# Substitutions in a minibinder against a cold shock domain

The binder covers a face of β-strands on a cold shock domain-containing protein from an Actinomycetes bacterium, where exposed aromatic side chains lie among charged ones. Every complex here is a model, and every binding outcome is a prediction rather than a measurement.

Target: MKGVMLWFDEAKDYGFILTEDEERLYVNRDGFVDGAPVGRCARLPVRLMVAERDGRRMATEVSLVSEEPHGRARRRSTAIRASWR

Starting binder: SLAAEYERVAERFRREGIEDEILLAQELSGVFERYLRRVGEENPGRLYDAEDYAYRLMPAVIDEFEREVAARRAANQ

The 77-residue binder lays helix 2 across the target's Trp7, Tyr14 and Phe16, while helix 3 reaches its Lys12, Arg40 and Arg43. Each design changes one binder residue in the reference, meaning the best design so far.

## p.Asp52Asn

Q: What does removing this helix 3 charge do?

A: Predicted affinity holds steady. A hydrogen bond replaces the salt bridge to target Arg40, suggesting that this charge is dispensable. Asp52 stays.

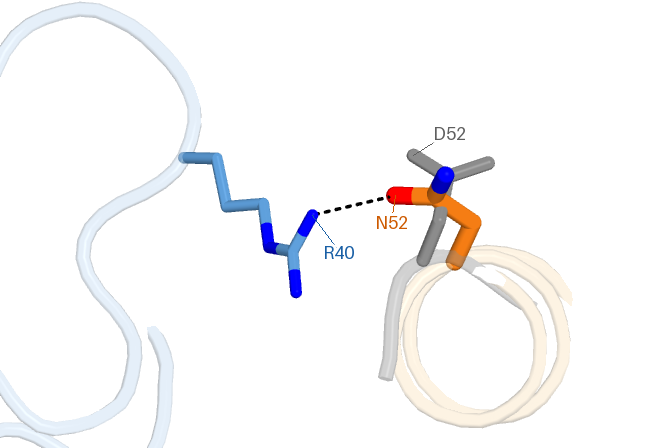
p.Asp52Asn beside target Arg40, with the old side chain gray, the new one orange and target residues blue. Only one of the repeated predictions is pictured each time, with dashes for its possible hydrogen bonds; the text goes by what most predictions agree on, which may be fewer bonds.

## p.Phe32Tyr

Q: How does an added hydroxyl fare in helix 2?

A: The prediction is about level. The ring still touches target Leu6 and now hydrogen-bonds to its backbone, but binder Tyr48 loses a backbone bond to target Arg40. Phe32 stays.

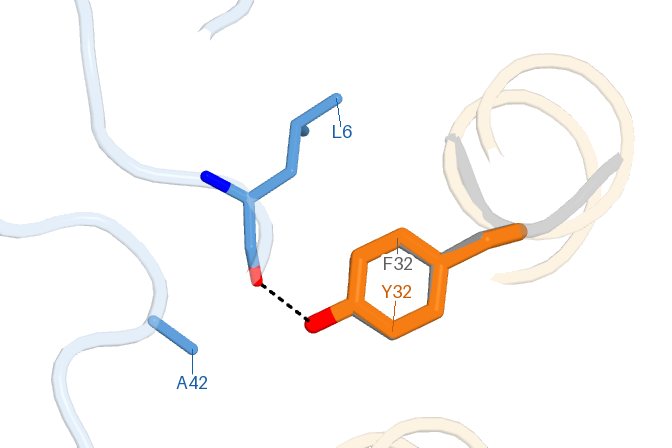
p.Phe32Tyr with target Leu6 and Ala42, the old binder overlaid on the new pose.

## p.Glu66Arg

Q: What follows a charge reversal in helix 3?

A: Predicted affinity rises. Arginine trades a salt bridge with target Lys12 for packing against it, and binder Tyr48 gains a hydrogen bond to target Arg40. These contacts do not clearly explain the gain. The reference now carries Arg66.

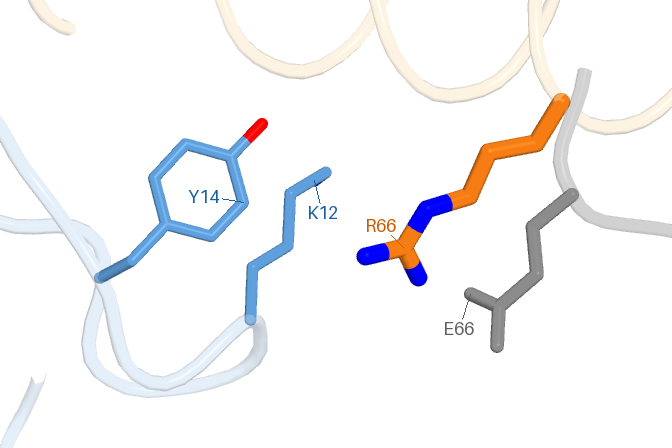
p.Glu66Arg near target Lys12 and Tyr14.

## p.Glu27Asp

Q: Does shortening this helix 2 acid matter?

A: Yes, predicted affinity falls, and Glu27 stays. Neither residue makes a lasting target contact. Aspartate's weaker preference for helices may be responsible.

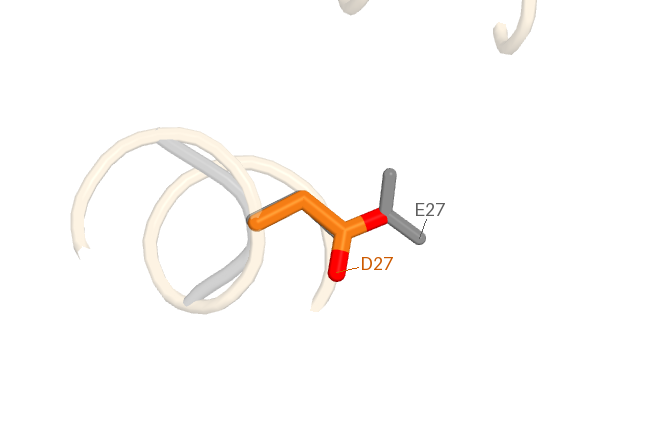
p.Glu27Asp, with no target residue close enough to draw.

## p.Glu51Met

Q: How does methionine compare in helix 3?

A: It comes out behind in the prediction. Methionine rests against target Arg43 but cannot form glutamate's salt bridge. Target Arg40 also loses contacts with binder Tyr48 and lies near the like charge of binder Arg56. Glu51 stays.

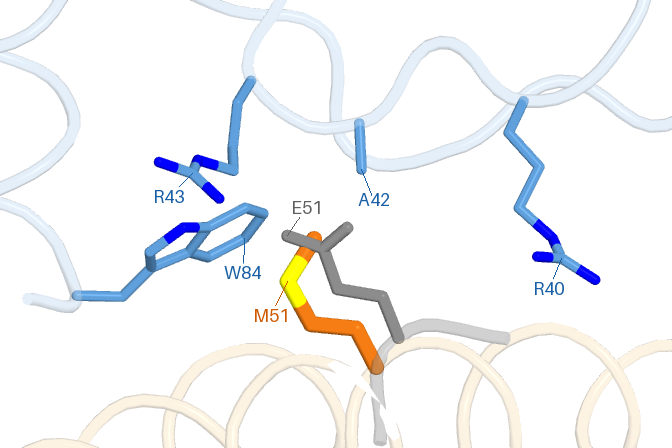
p.Glu51Met among target Arg40, Ala42, Arg43 and Trp84.

## p.Asp52Glu

Q: What does a longer acid do here?

A: Predicted affinity barely moves. Glutamate keeps the packing and salt bridge with target Arg40. Like asparagine, it is tolerated without benefit, so Asp52 stays.

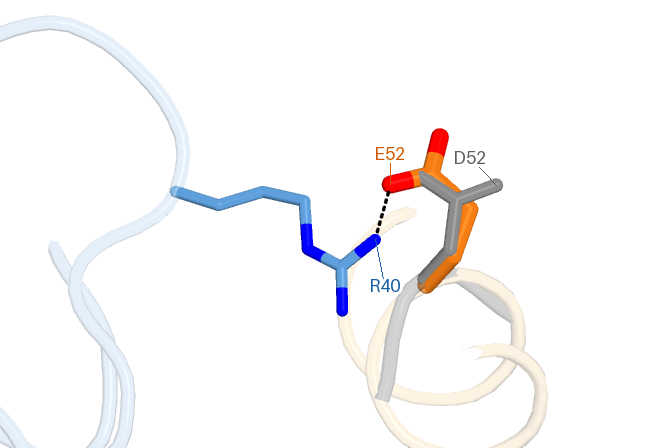
p.Asp52Glu beside target Arg40.

## p.Asp63Glu

Q: And the same lengthening further along helix 3?

A: It is computed to be strongly unfavorable. The salt bridge to target Lys12 survives, while binder Phe32 and Asp52 lose packing with target Trp7 and Arg40, respectively. The extra length may shift the binder, though the size of the drop is unexplained. Asp63 stays.

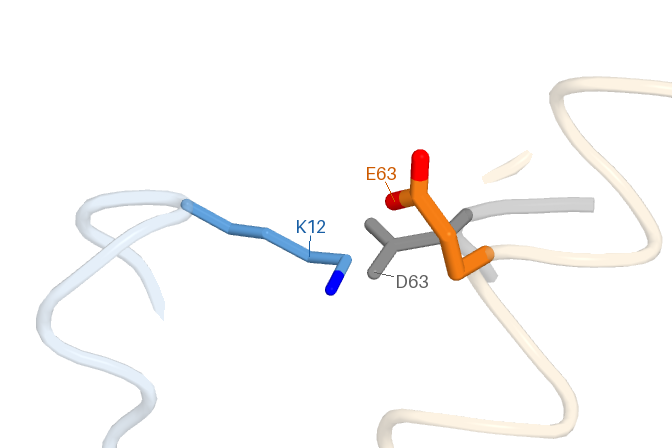
p.Asp63Glu beside target Lys12.

## p.Ala25Ile

Q: What does more bulk do in helix 2?

A: Predicted affinity decreases sharply, and the model finds no reliable placement for the binder. Alanine nestles against target Trp7, Tyr14 and Phe16, probably leaving too little room for a branched side chain. Ala25 stays.

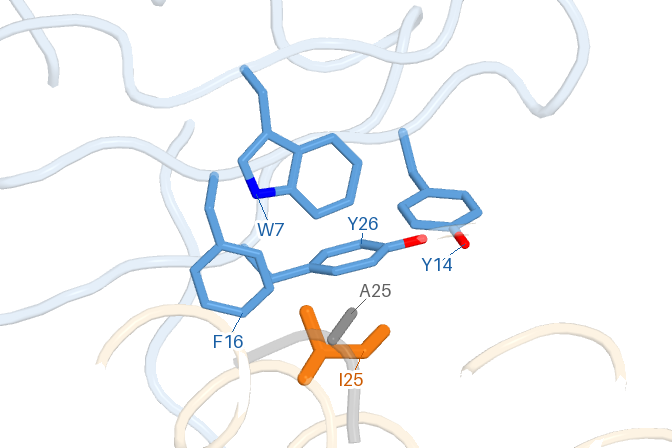
p.Ala25Ile with target Trp7, Tyr14, Phe16 and Tyr26.

## p.Ile62Leu

Q: How do these isomers compare in helix 3?

A: The leucine design is a poorer predicted binder. It adds target Trp7 to isoleucine's contact with target Lys12, but binder Arg66 loses its touch on that lysine. Shape may matter more than the extra contact. Ile62 stays.

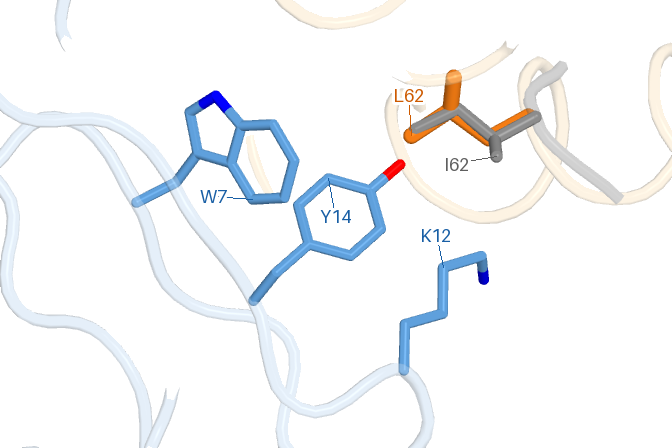
p.Ile62Leu near target Trp7, Lys12 and Tyr14.

## p.Glu51Trp

Q: What does a large ring do at position 51?

A: Predicted affinity falls. Tryptophan lies against target Arg40 and Ala42 but gives up the salt bridge to target Arg43. As with methionine, packing seems a poor exchange for charge. Glu51 stays.

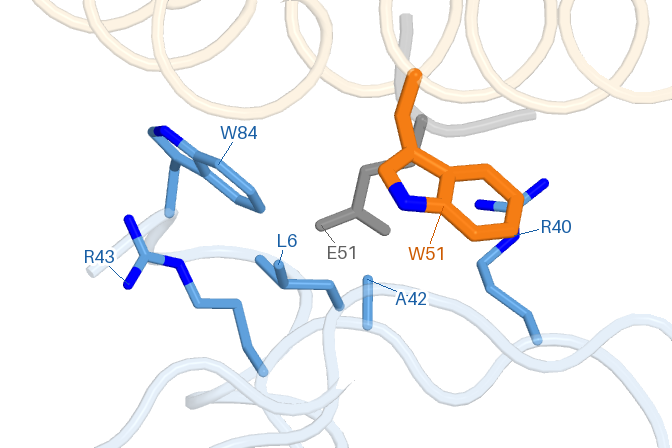
p.Glu51Trp among target Arg40, Ala42, Arg43 and Trp84.

## p.Ser29Val

Q: How does a nonpolar side chain fare here in helix 2?

A: It comes out far behind in the prediction. Valine touches target Leu6, Trp7 and Phe16 but cannot make serine's hydrogen bond to Trp7. Binder Ala25 and Phe32 also lose contact with that ring, suggesting crowding. Ser29 stays.

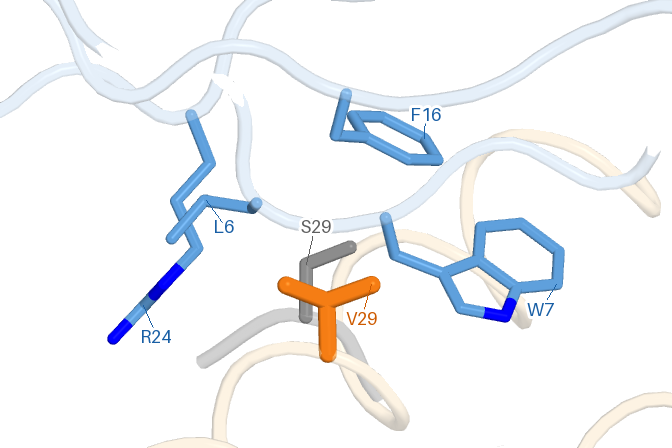
p.Ser29Val with target Leu6, Trp7, Phe16 and Arg24.

## p.Glu33Leu

Q: What happens when leucine replaces this helix 2 acid?

A: Predicted affinity increases. Leucine gives up a salt bridge to target Arg24, keeps contact with target Leu18 and adds target Trp84. Binder Phe32 and Arg37 also meet Trp84, and Arg37 pairs with target Glu22. A nonpolar patch apparently suits this tryptophan. Leu33 joins Arg66 in the reference.

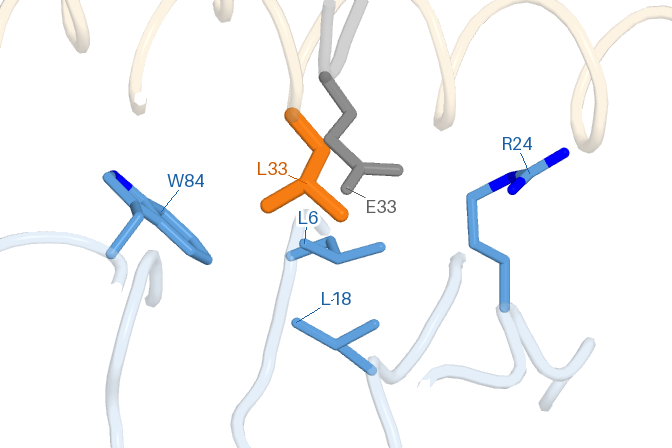
p.Glu33Leu with target Leu6, Leu18, Arg24 and Trp84.

## p.Phe32Tyr alongside Leu33

Q: What does tyrosine do with its new neighbor?

A: Predicted affinity is again about unchanged. The hydrogen bond to the backbone of target Leu6 reappears, but the ring loses contact with target Trp84. Phe32 stays.

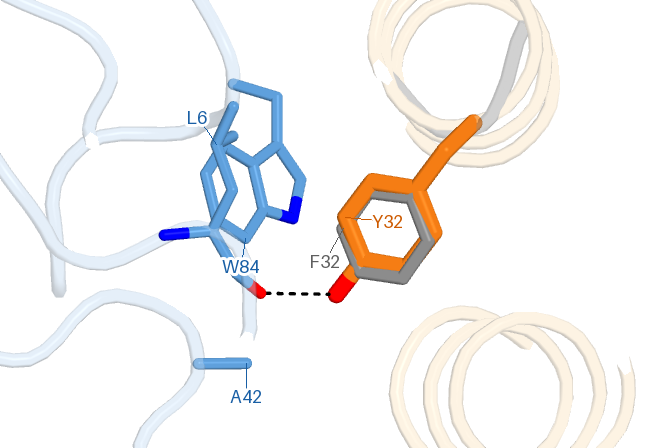
p.Phe32Tyr near target Leu6, Ala42 and Trp84.

## p.Glu51Phe

Q: How does phenylalanine compare at position 51?

A: This design is a much poorer predicted binder, and it sits differently on the target. In this reference, glutamate forms salt bridges with target Arg40 and Arg43 and hydrogen-bonds to target Trp84. Phenylalanine holds no lasting contact, again pointing to a need for the acid. Glu51 stays.

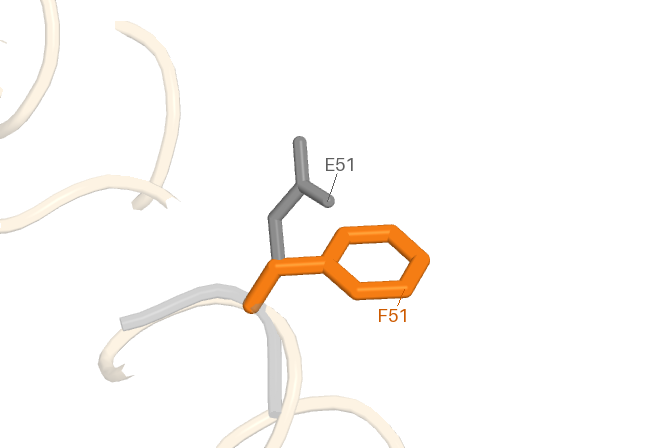
p.Glu51Phe, the old binder overlaid on the new pose, with no target residue close enough to draw.

## p.Pro59Met

Q: What follows replacing the proline in helix 3?

A: The substitution is computed to be favorable. Proline only grazes target Asp9 and Lys12, whereas methionine lies against both and reaches target Trp7. Binder Tyr55 shifts its hydrogen bond to Asp9, and binder Asp52 loses its salt bridge. Fuller packing and a more regular helix may both help. Met59 enters the reference.

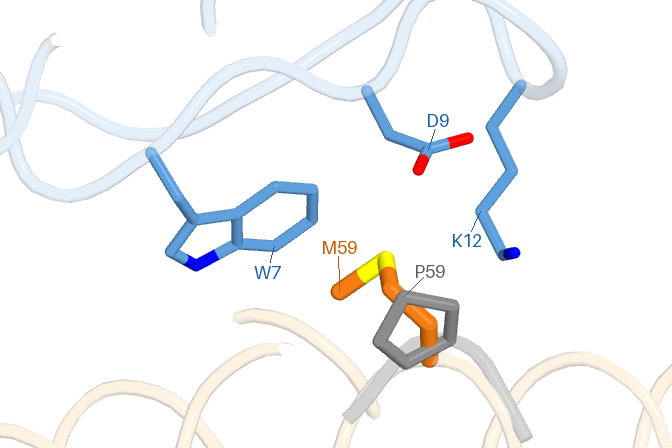
p.Pro59Met with target Trp7, Asp9 and Lys12.

## p.Tyr55Asp

Q: What does an acid do in place of this helix 3 ring?

A: The prediction stays about level. Aspartate loses tyrosine's packing with target Trp7 and hydrogen bond to target Asp9, and puts a like charge near Asp9. Binder Leu47 gains contact with target Trp84, but the tolerance is hard to explain. Tyr55 stays.

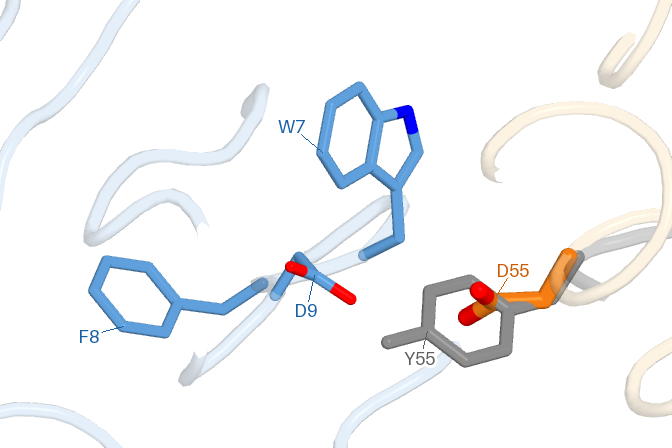
p.Tyr55Asp near target Trp7, Phe8 and Asp9.

## p.Tyr48Asp

Q: And the same exchange earlier in helix 3?

A: Predicted affinity changes little. The backbone hydrogen bond to target Arg40 persists, and a new salt bridge to target Arg43 may offset the lost ring packing. Tyr48 stays.

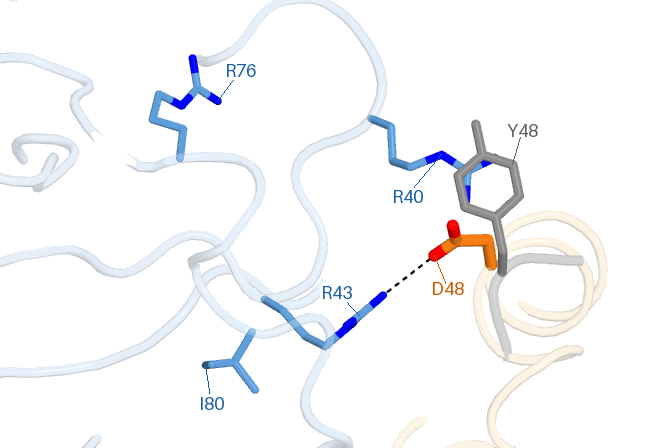
p.Tyr48Asp with target Arg40, Arg43, Arg76 and Ile80.

## p.Tyr48Phe

Q: Does this tyrosine's hydroxyl matter?

A: The prediction is essentially neutral. Phenylalanine keeps both the packing and the backbone bond with target Arg40. All three residues share that bond, which may explain the tolerance. Tyr48 stays.

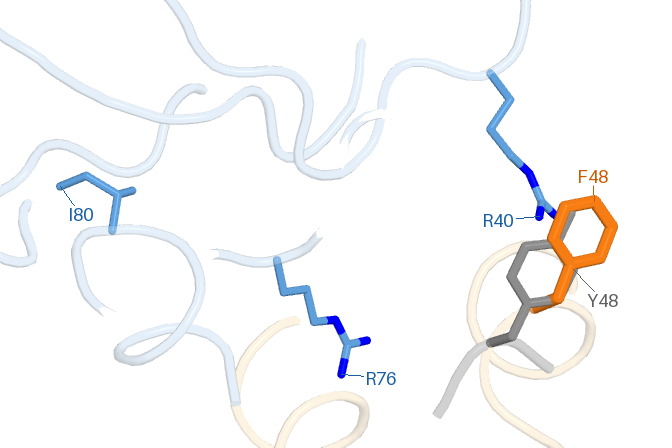
p.Tyr48Phe with target Arg40, Arg76 and Ile80.

## p.Leu33Phe

Q: How does a ring fare at position 33?

A: Predicted affinity is about the same. Phenylalanine keeps target Leu18 and exchanges target Trp84 for Leu6, while binder Arg37 loses its salt bridge to target Glu22. Either nonpolar residue seems to serve, and Leu33 stays.

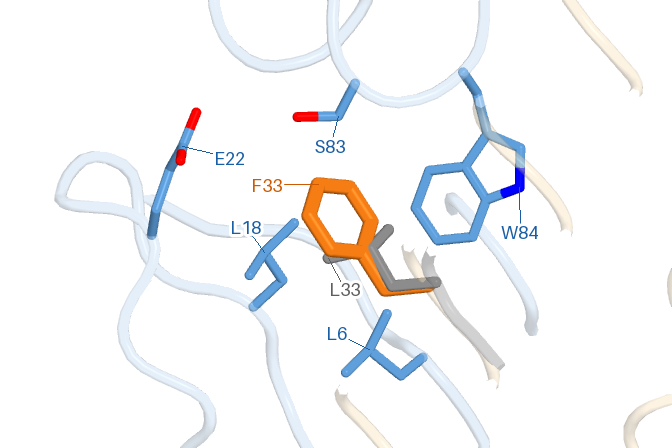
p.Leu33Phe among target Leu6, Leu18, Glu22 and Trp84.

## The resulting design

The best design carries p.Glu33Leu/p.Pro59Met/p.Glu66Arg. It is a far better predicted binder than the start, and its interface is modeled with confidence.

Final binder: SLAAEYERVAERFRREGIEDEILLAQELSGVFLRYLRRVGEENPGRLYDAEDYAYRLMMAVIDEFRREVAARRAANQ

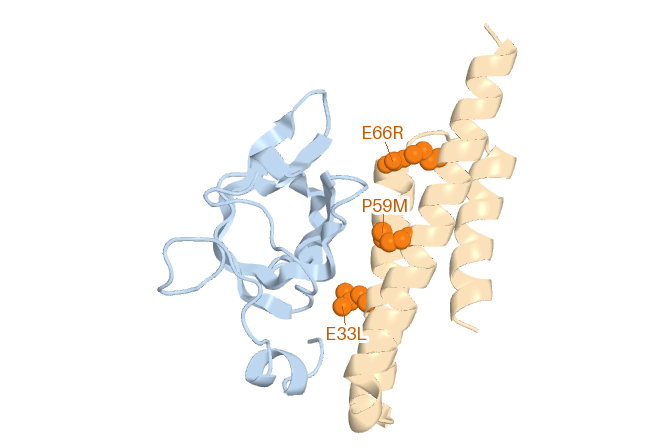
The final complex, with the target pale blue, the binder pale orange and the substituted side chains as orange spheres.

## What this target wants from a binder

On binder helix 2, the predictions favor small residues against the target's aromatic face: Ala25 for a close fit and Ser29 for its hydrogen bond to target Trp7. Position 33 does best with a nonpolar side chain, leucine or phenylalanine, beside target Leu18.

On helix 3, they favor Glu51 facing target Arg40 and Arg43, Met59 and Ile62 against target Trp7 and Lys12, and the short acid Asp63 paired with that lysine. Arginine is preferred to glutamate at binder position 66, for unclear reasons. Binder positions 32, 48, 52 and 55 tolerate the alternatives tried.

The predictions argue against branched bulk at binder positions 25 and 29, nonpolar residues at 51 and proline at 59. They also disfavor the seemingly mild p.Glu27Asp, p.Ile62Leu and p.Asp63Glu, so similar chemistry alone does not make a substitution safe.